Nanobody design against a Bacteroidota T9SS sorting domain

The target is a T9SS type A sorting domain-containing protein from Bacteroidota, possibly just one domain of it.

Target sequence: MYLDKESCHIHFGLGARQIQLYNLQGKVIREWLVPQGCIFMDVSLKNLPTGIYLFRVTENQGVKGMRVVKI

Starting nanobody (VHH): QVQLQESGGGLVQAGGSLRLSCAAAGRTDSINNIGWFRQAPGKEREFVGTMFFGSGNIYYADSVKGRFIISRDNAKNTVYLQMNSLKPEDTAVYYCAANVDDYRTGRSSYYWGQGTQVTVSS

The predicted pose of the binder on its target:
């Protein structure tokens, strides 16, 4: 996972269904549906304050977490 | 609030090429990606490929990689799918879909075109 300008490139396994973005207070502030068959997705952090956020990727068999820093 | 219209489908012999167009209208400034999907009779809809508008990255399903090319014009309102080296198994209705961000709610939505038929004869 990496940030390019205000886009974040997220890799995941087959069967990913949803991506949620959390702030440090644990609130979901953005979410995206993952197209069936995709193993990565570029999502926008546009209009978010600078800071630390957490991605949560929901898959058929589990959940992955990834930290991101918006500059 | 995005409308999509596919065009360019038709009948083609195996080994041939077709170029599909996806014209987007409406509130296009919040589009995250426009992608292509296809559905053959009796099968589930299958991901073909997508272009992410922020990064410019393009991702293809393995079944079409190296044969299909996604591009966009400079006006940013039309996405193309160039389909080369077509095979009978590529026969399907092809749909474009836009994943549109709503920064007010933090959610995204999909908007779908009505589809265009591609038939590849042997």
């Amino acid at each position: 996972m990496y940030l390019d300008k205000e886009s974040c490139h997220i890799h995941f396994g087959l069967g990913a269904r949803q991506i949620q973005l959390y702030n440090l207070q644990g609130k979901v502030i953005r979410e995206w549906l993952v197209p069936q068959g995709c193993i990565f997705m570029d999502v926008s952090l546009k209009n978010l304050p600078t800071g630390i956020y957490l991605f949560r990727v929901t898959e058929n068999q589990g959940v992955k977490g990834m930290r991101v820093v918006k500059i | 609030q995005v409308q999509l219209q596919e065009s360019g489908g038709g009948l083609v012999q195996a080994g041939g090429s077709l170029r599909l167009s996806c014209a987007a209208a409406g509130r296009t400034d919040s589009i995250n990606n426009i992608g292509w999907f296809r559905q053959a009779p009796g099968k589930e809809r299958e991901f073909v490929g997508t272009m992410f508008f922020g990064s410019g990255n393009i991702y293809y399903a393995d079944s079409v990689k190296g044969r299909f090319i996604i591009s966009r014009d400079n006006a940013k309102n039309t996405v193309y799918l160039q389909m080369n080296s077509l095979k009978p198994e590529d026969t399907a209705v092809y749909y474009c879909a836009a994943n549109v961000d709503d920064y007010r709610t933090g959610r995204s939505s999909y908007y779908w075109g009505q589809g265009t038929q591609v038939t590849v004869s042997s």

Numbering runs sequentially along each chain, not by an antibody scheme. The site centres on the target's R30–L33 and F40–S44 strands and the loop between them. Structures and binding effects here are model predictions, so experiments could show otherwise. Every swap is made in the binder, on the best design so far, called the template.

Trial 1. The swaps are G54L in CDR2, where glycine grazes target S7, and D101R in CDR3, where aspartate hydrogen-bonds to target W32. The complex is likely far looser than with the template, which stays. No reliable pose emerges, so contacts cannot explain the loss or assign it to either swap.

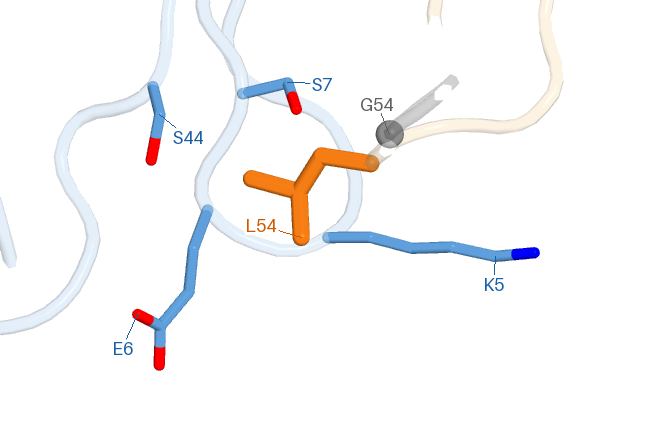
G54L near target K5, E6, S7 and S44, with the old side chain gray, the new one orange and target residues blue, as in all close-ups. Throughout, dashed lines are the polar contacts of just the one model drawn; the text follows the consensus of the predictions, so the two can differ.

Trial 2. G54L is paired with N57R, also in CDR2. G54 skims target S7, and N57 hydrogen-bonds to target D42. Once these are introduced, the predicted interaction strengthens, and both enter the template. L54 lies against target D42, V43 and S44. R57 forms a salt bridge with D42, hydrogen-bonds to H9 and rests on F40. Binder N99 and S108 gain hydrogen bonds to the target's L33 backbone. Added nonpolar surface and charge pairing may both help. Since leucine is tolerated here, D101R becomes the suspect in trial 1.

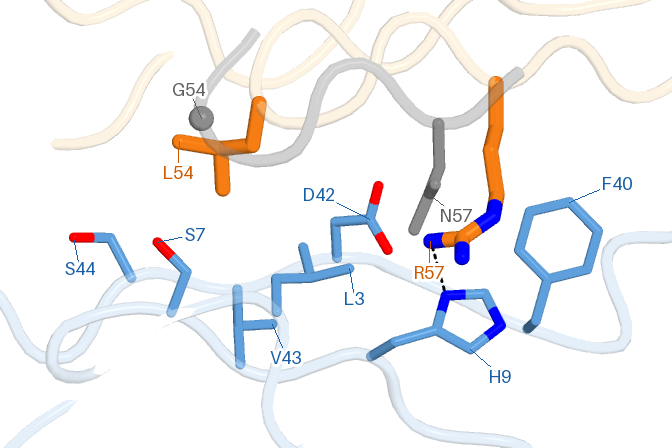
N57R and G54L with target S7, H9, F40, D42, V43 and S44.

Trial 3. Y103F and R107G alter CDR3, where Y103 leans on target R30 and S44 and R107 makes a salt bridge with target E31. Predicted binding is essentially unaffected, and the template stays. F103 keeps the tyrosine's neighbours and adds K46. G107 hardly reaches E31, and binder S108 loses its backbone hydrogen bond there. Neither the hydroxyl nor this salt bridge seems essential, though opposing effects could cancel.

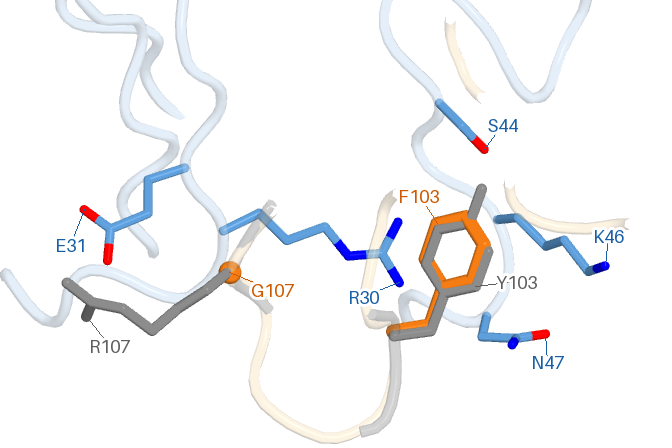
Y103F and R107G with target R30, E31, S44, K46 and N47.

Trial 4. N33R changes a CDR1 residue that brushes target P35 and M41, while F52M replaces a CDR2 ring seated against target P35, F40, M41 and D42. The complex is likely much looser, so neither is kept. The model finds no dependable arrangement. Crowding at 33 or loss of the flat ring at 52 could be responsible.

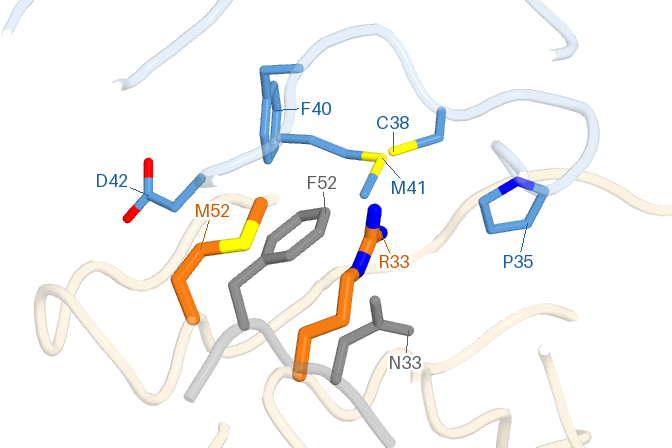
F52M and N33R with target P35, C38, F40, M41 and D42.

Trial 5. The swaps are R57K and, in CDR3, G106R. R57 engages target H9, F40 and D42, and G106 makes a backbone hydrogen bond with target E31. With these in place, the modelled interaction weakens sharply, and the template stands. There is no trustworthy pose to inspect. Lysine keeps the charge but lacks arginine's broad hydrogen-bonding group, and position 106 may need glycine's flexibility.

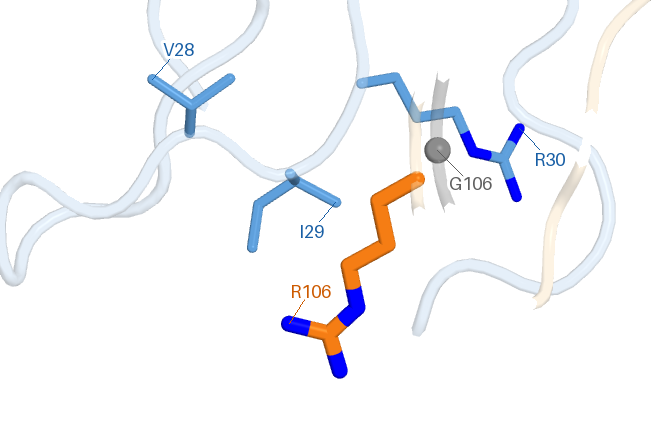
G106R beside target V28, I29 and R30.

Trial 6. N33M comes with S108V in CDR3. N33 lightly contacts target P35 and M41, while S108 hydrogen-bonds to the backbone of target E31 and L33. Predicted binding suffers badly, and both are dropped. The binder cannot be placed with confidence. Valine removes a hydroxyl beside the target's backbone, but the longer side chain at 33 is an equally possible cause.

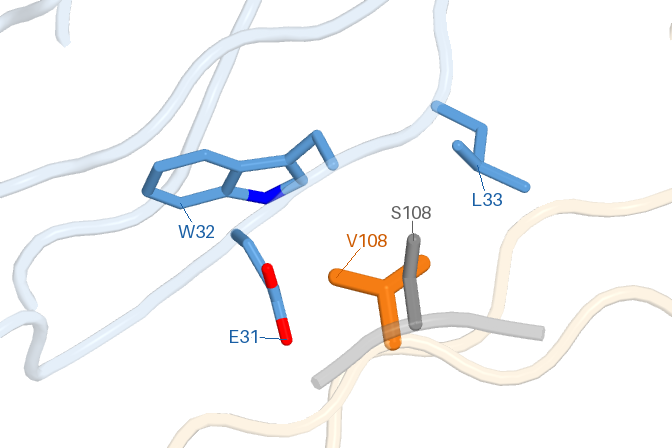
S108V beside target E31, W32 and L33.

Trial 7. F52W and Y103W enlarge two rings. F52 sits against target P35 and F40–D42, and Y103 against target R30 and S44. The complex is likely looser than with the template, which remains. W52 trades P35 for C38, and W103 trades S44 for K46 and N47. Binder R57 gains a hydrogen bond to target Y2, but L54 leaves target D42 and V43, and N99 loses its bond to target L33. The bulkier rings may shift the fit without improving it.

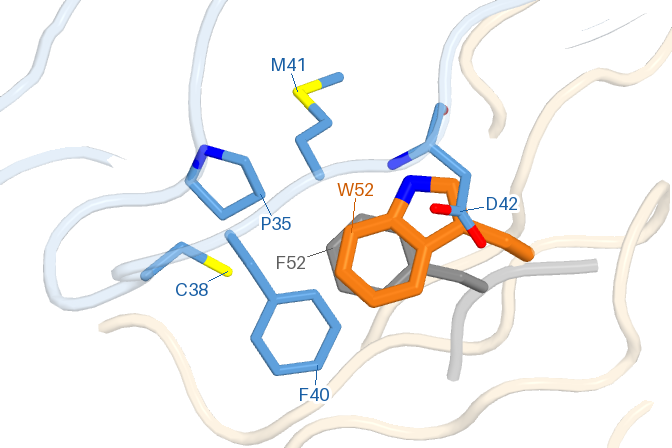
F52W with target P35, C38, F40, M41 and D42.

Trial 8. N33F adds a ring where asparagine just reaches target P35 and M41, and F52L removes the one lying against target P35 and F40–D42. The expected interaction weakens greatly, and neither swap is retained. No credible pose results. Every large replacement at 33 so far accompanies a steep loss, suggesting limited room, although each has a second swap alongside it.

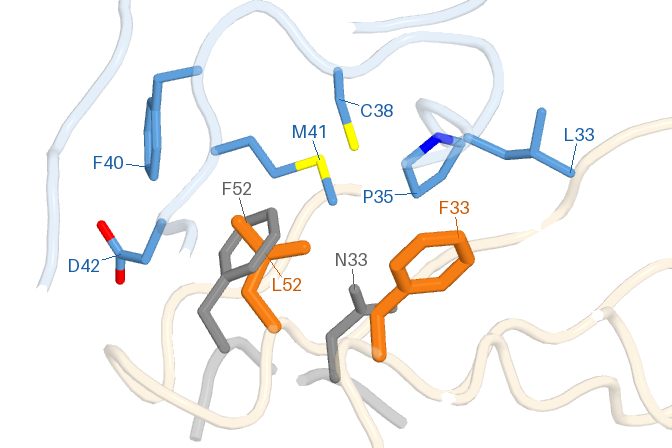
F52L and N33F with target L33, P35, C38, F40, M41 and D42.

Trial 9. N99S and D101A shorten CDR3 side chains that hydrogen-bond to the target's L33 backbone and W32, respectively. Binding is predicted to suffer heavily, leaving the template as it is. The pose is too uncertain to read. These polar groups may anchor the loop to the strand or help hold its shape.

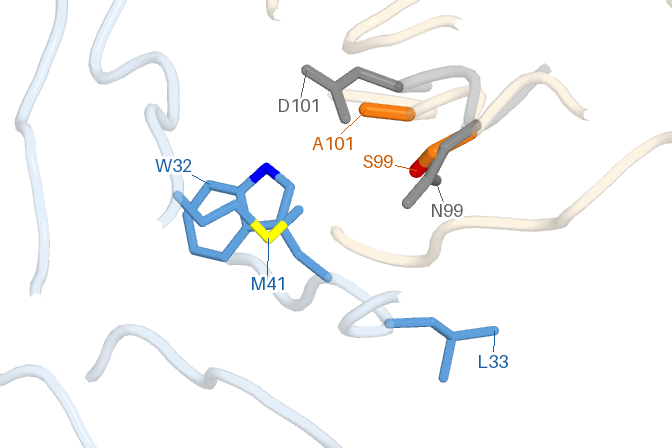
N99S and D101A with target W32, L33 and M41.

Trial 10. D101K reverses the charge of the residue bonded to target W32, and Y110M replaces a CDR3 ring near target L33. The complex is likely far looser, and both are discarded. Again no convincing placement appears. Lysine may be repelled by nearby target R30, though losing the ring at 110 could also matter.

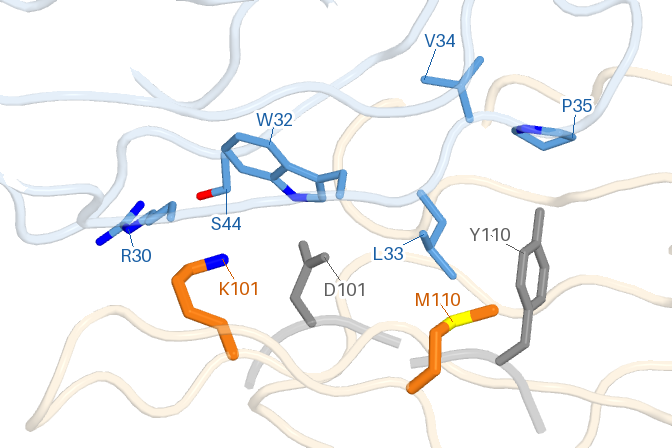
Y110M and D101K with target R30, W32, L33, P35 and S44.

Trial 11. The swaps are Y59N in CDR2 and Y103L. Y59 covers target G37–F40 and hydrogen-bonds to the G37 backbone, while Y103 contacts target R30 and S44. The predicted interaction persists about unaltered, so the template stays. N59 retains only C38 and F40, and L103 merely skirts R30, K46 and N47. Despite their contacts, both tyrosines appear dispensable.

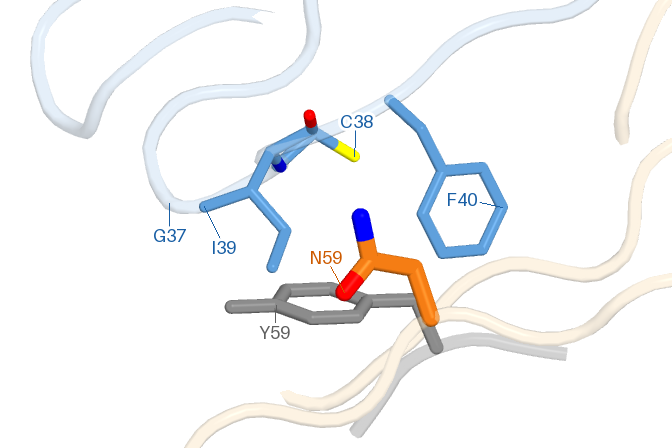
Y59N with target G37, C38, I39 and F40.

Trial 12. N33D puts a negative charge where asparagine grazes target P35 and M41, and Y59A removes the ring spanning target G37–F40. Predicted binding improves, and both join the template. D33 only brushes M41, and A59 touches just F40. Elsewhere, binder N32 gains a hydrogen bond to the target's S44 backbone, R57 gains one to target Y2, and framework F47 meets target P35. L54 leaves target D42 and V43, and N99 loses its bond to target L33. Trimming 59 may let the binder settle differently, but the swaps' separate effects are unknown.

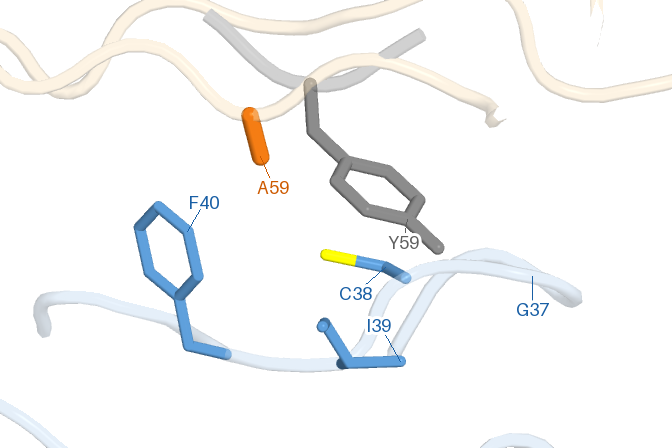
Y59A with target G37, C38, I39 and F40.

Trial 13. D101R is combined with Y110F. D101 hydrogen-bonds to target W32, and Y110 sits at the edge of target L33 and P35. The complex is likely looser than with the template, so neither is adopted. F110 settles against L33 and P35, but R101 presses close to the like-charged target R30. Binder Y103 loses its hold on target R30 and S44, and S108 its backbone bond to target E31. Repulsion is a plausible cause, consistent with the earlier arginine and lysine at 101.

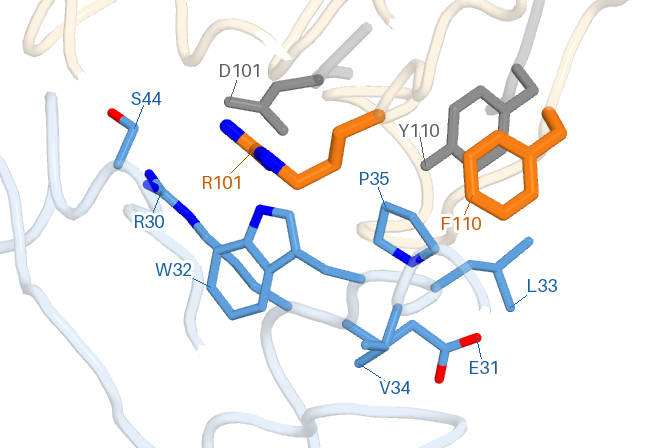
D101R and Y110F with target R30, E31, W32, L33, P35 and S44.

Trial 14. A59F restores a ring where alanine touches target F40, and R107K replaces the arginine paired with target E31. The modelled interaction weakens, and the template holds. F59 spreads over G37–F40, while K107 touches E31 without a salt bridge. The bonds from binder N32 to target S44 and R57 to target Y2, both gained in trial 12, disappear. Because R107G seems tolerated in trial 3, bulk at 59 is the likelier cause.

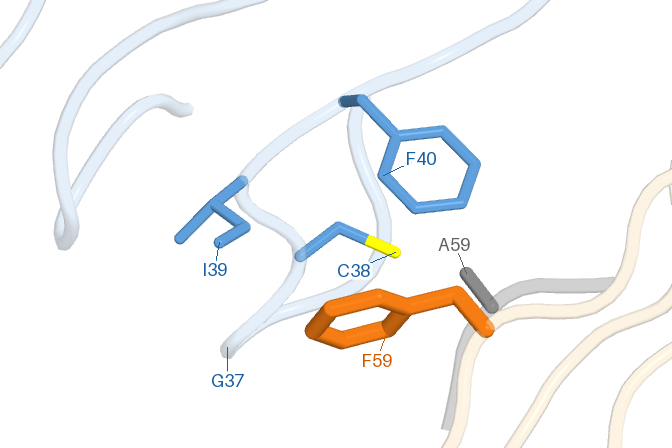
A59F with target G37, C38, I39 and F40.

Trial 15. L54I accompanies R57E. L54 now rests on target S7 and S44, and R57 engages target Y2, H9, F40 and D42. Predicted binding suffers severely, and neither is kept. I54 has the same neighbours as leucine. E57 still reaches H9 and F40, but loses Y2 and puts a negative charge beside D42. Turning a salt bridge into repulsion probably accounts for most of the loss.

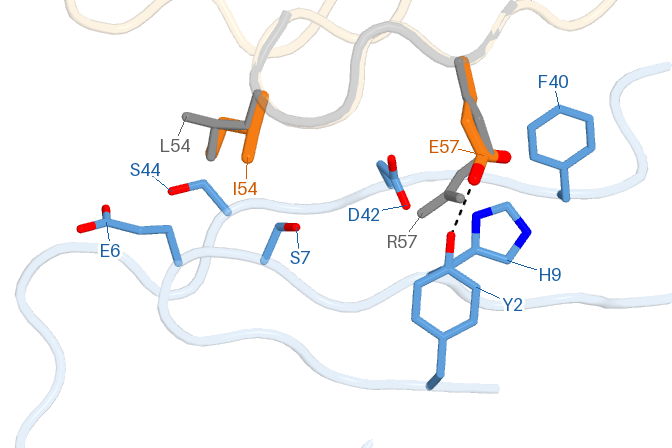
R57E and L54I with target Y2, S7, H9, F40, D42 and S44.

Trial 16. Y110F is paired with its CDR3 neighbour S109G. S109 has no steady target contact, and Y110 only skims target L33 and P35. The complex is likely tighter, and this design becomes the template. F110 lies against L33, while G109 stays clear of the target. Binder N32 and N99 now contact target W32, and L54 reaches target E6, although D101 and Y103 lose their hydrogen bonds to target W32 and S44. A less polar ring should suit L33, and glycine may ease the loop into place. The result also points to D101R as the liability in trial 13.

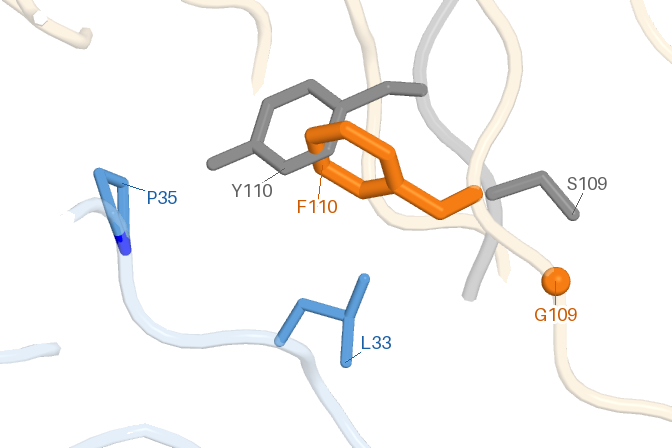
Y110F and S109G with target L33 and P35.

Trial 17. The swaps are N99F and F110L. N99 touches target W32 and hydrogen-bonds to the target's L33 backbone, and F110 rests on L33. The predicted interaction weakens drastically, and the template stays. The binder adopts a different pose, with F99 against target Y22, L54, R56 and M66, and L110 at target Y22 and G26. Losing a polar anchor and a ring together may leave too little to hold the original site.

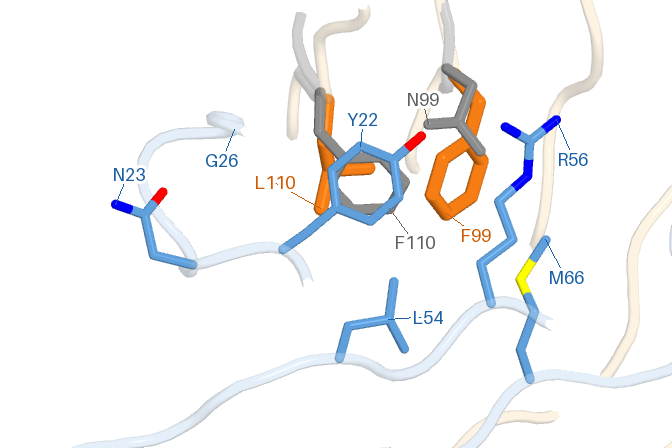
N99F and F110L with target Y22, G26, L54, R56 and M66, the old binder laid onto the new pose.

The best design overall comes from trial 16 and carries N33D, G54L, N57R, Y59A, S109G and Y110F. It is predicted to bind far better than the start, with moderate confidence in its interface.

Final sequence: QVQLQESGGGLVQAGGSLRLSCAAAGRTDSINDIGWFRQAPGKEREFVGTMFFLSGRIAYADSVKGRFIISRDNAKNTVYLQMNSLKPEDTAVYYCAANVDDYRTGRSGFYWGQGTQVTVSS

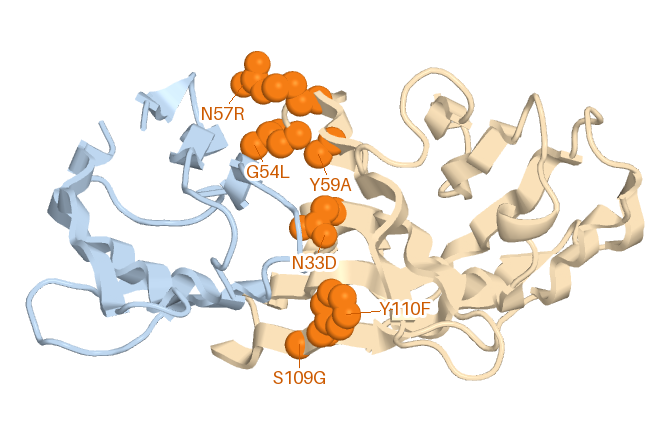
The whole final complex, with the target pale blue, the binder pale orange and side chains that differ from the start as orange spheres.

Against the target's F40–S44 strand and its neighbours, the predictions favor phenylalanine at binder position 52, leucine at 54, and arginine at 57 to pair with target D42 and hydrogen-bond to Y2 and H9. Binder N32 and S55 add hydrogen bonds along this strand, while framework F37 and F47 cover target P35. Alanine at 59 and a short polar residue at 33 fit best.

Along the target's R30–L33 strand, they favor asparagine at binder 99 and serine at 108 for bonds to the backbone, and aspartate at 101, which forms a salt bridge with target R30 in the final model. Phenylalanine at 110, with glycine before it, suits target L33. Binder positions 103 and 107 appear more forgiving.

The predictions disfavor negative charge at binder 57, positive charge at 101, large side chains at 33, and replacing F52 or G106. Since swaps always come in pairs, these preferences remain inferences, firmest where a visible charge clash supports them.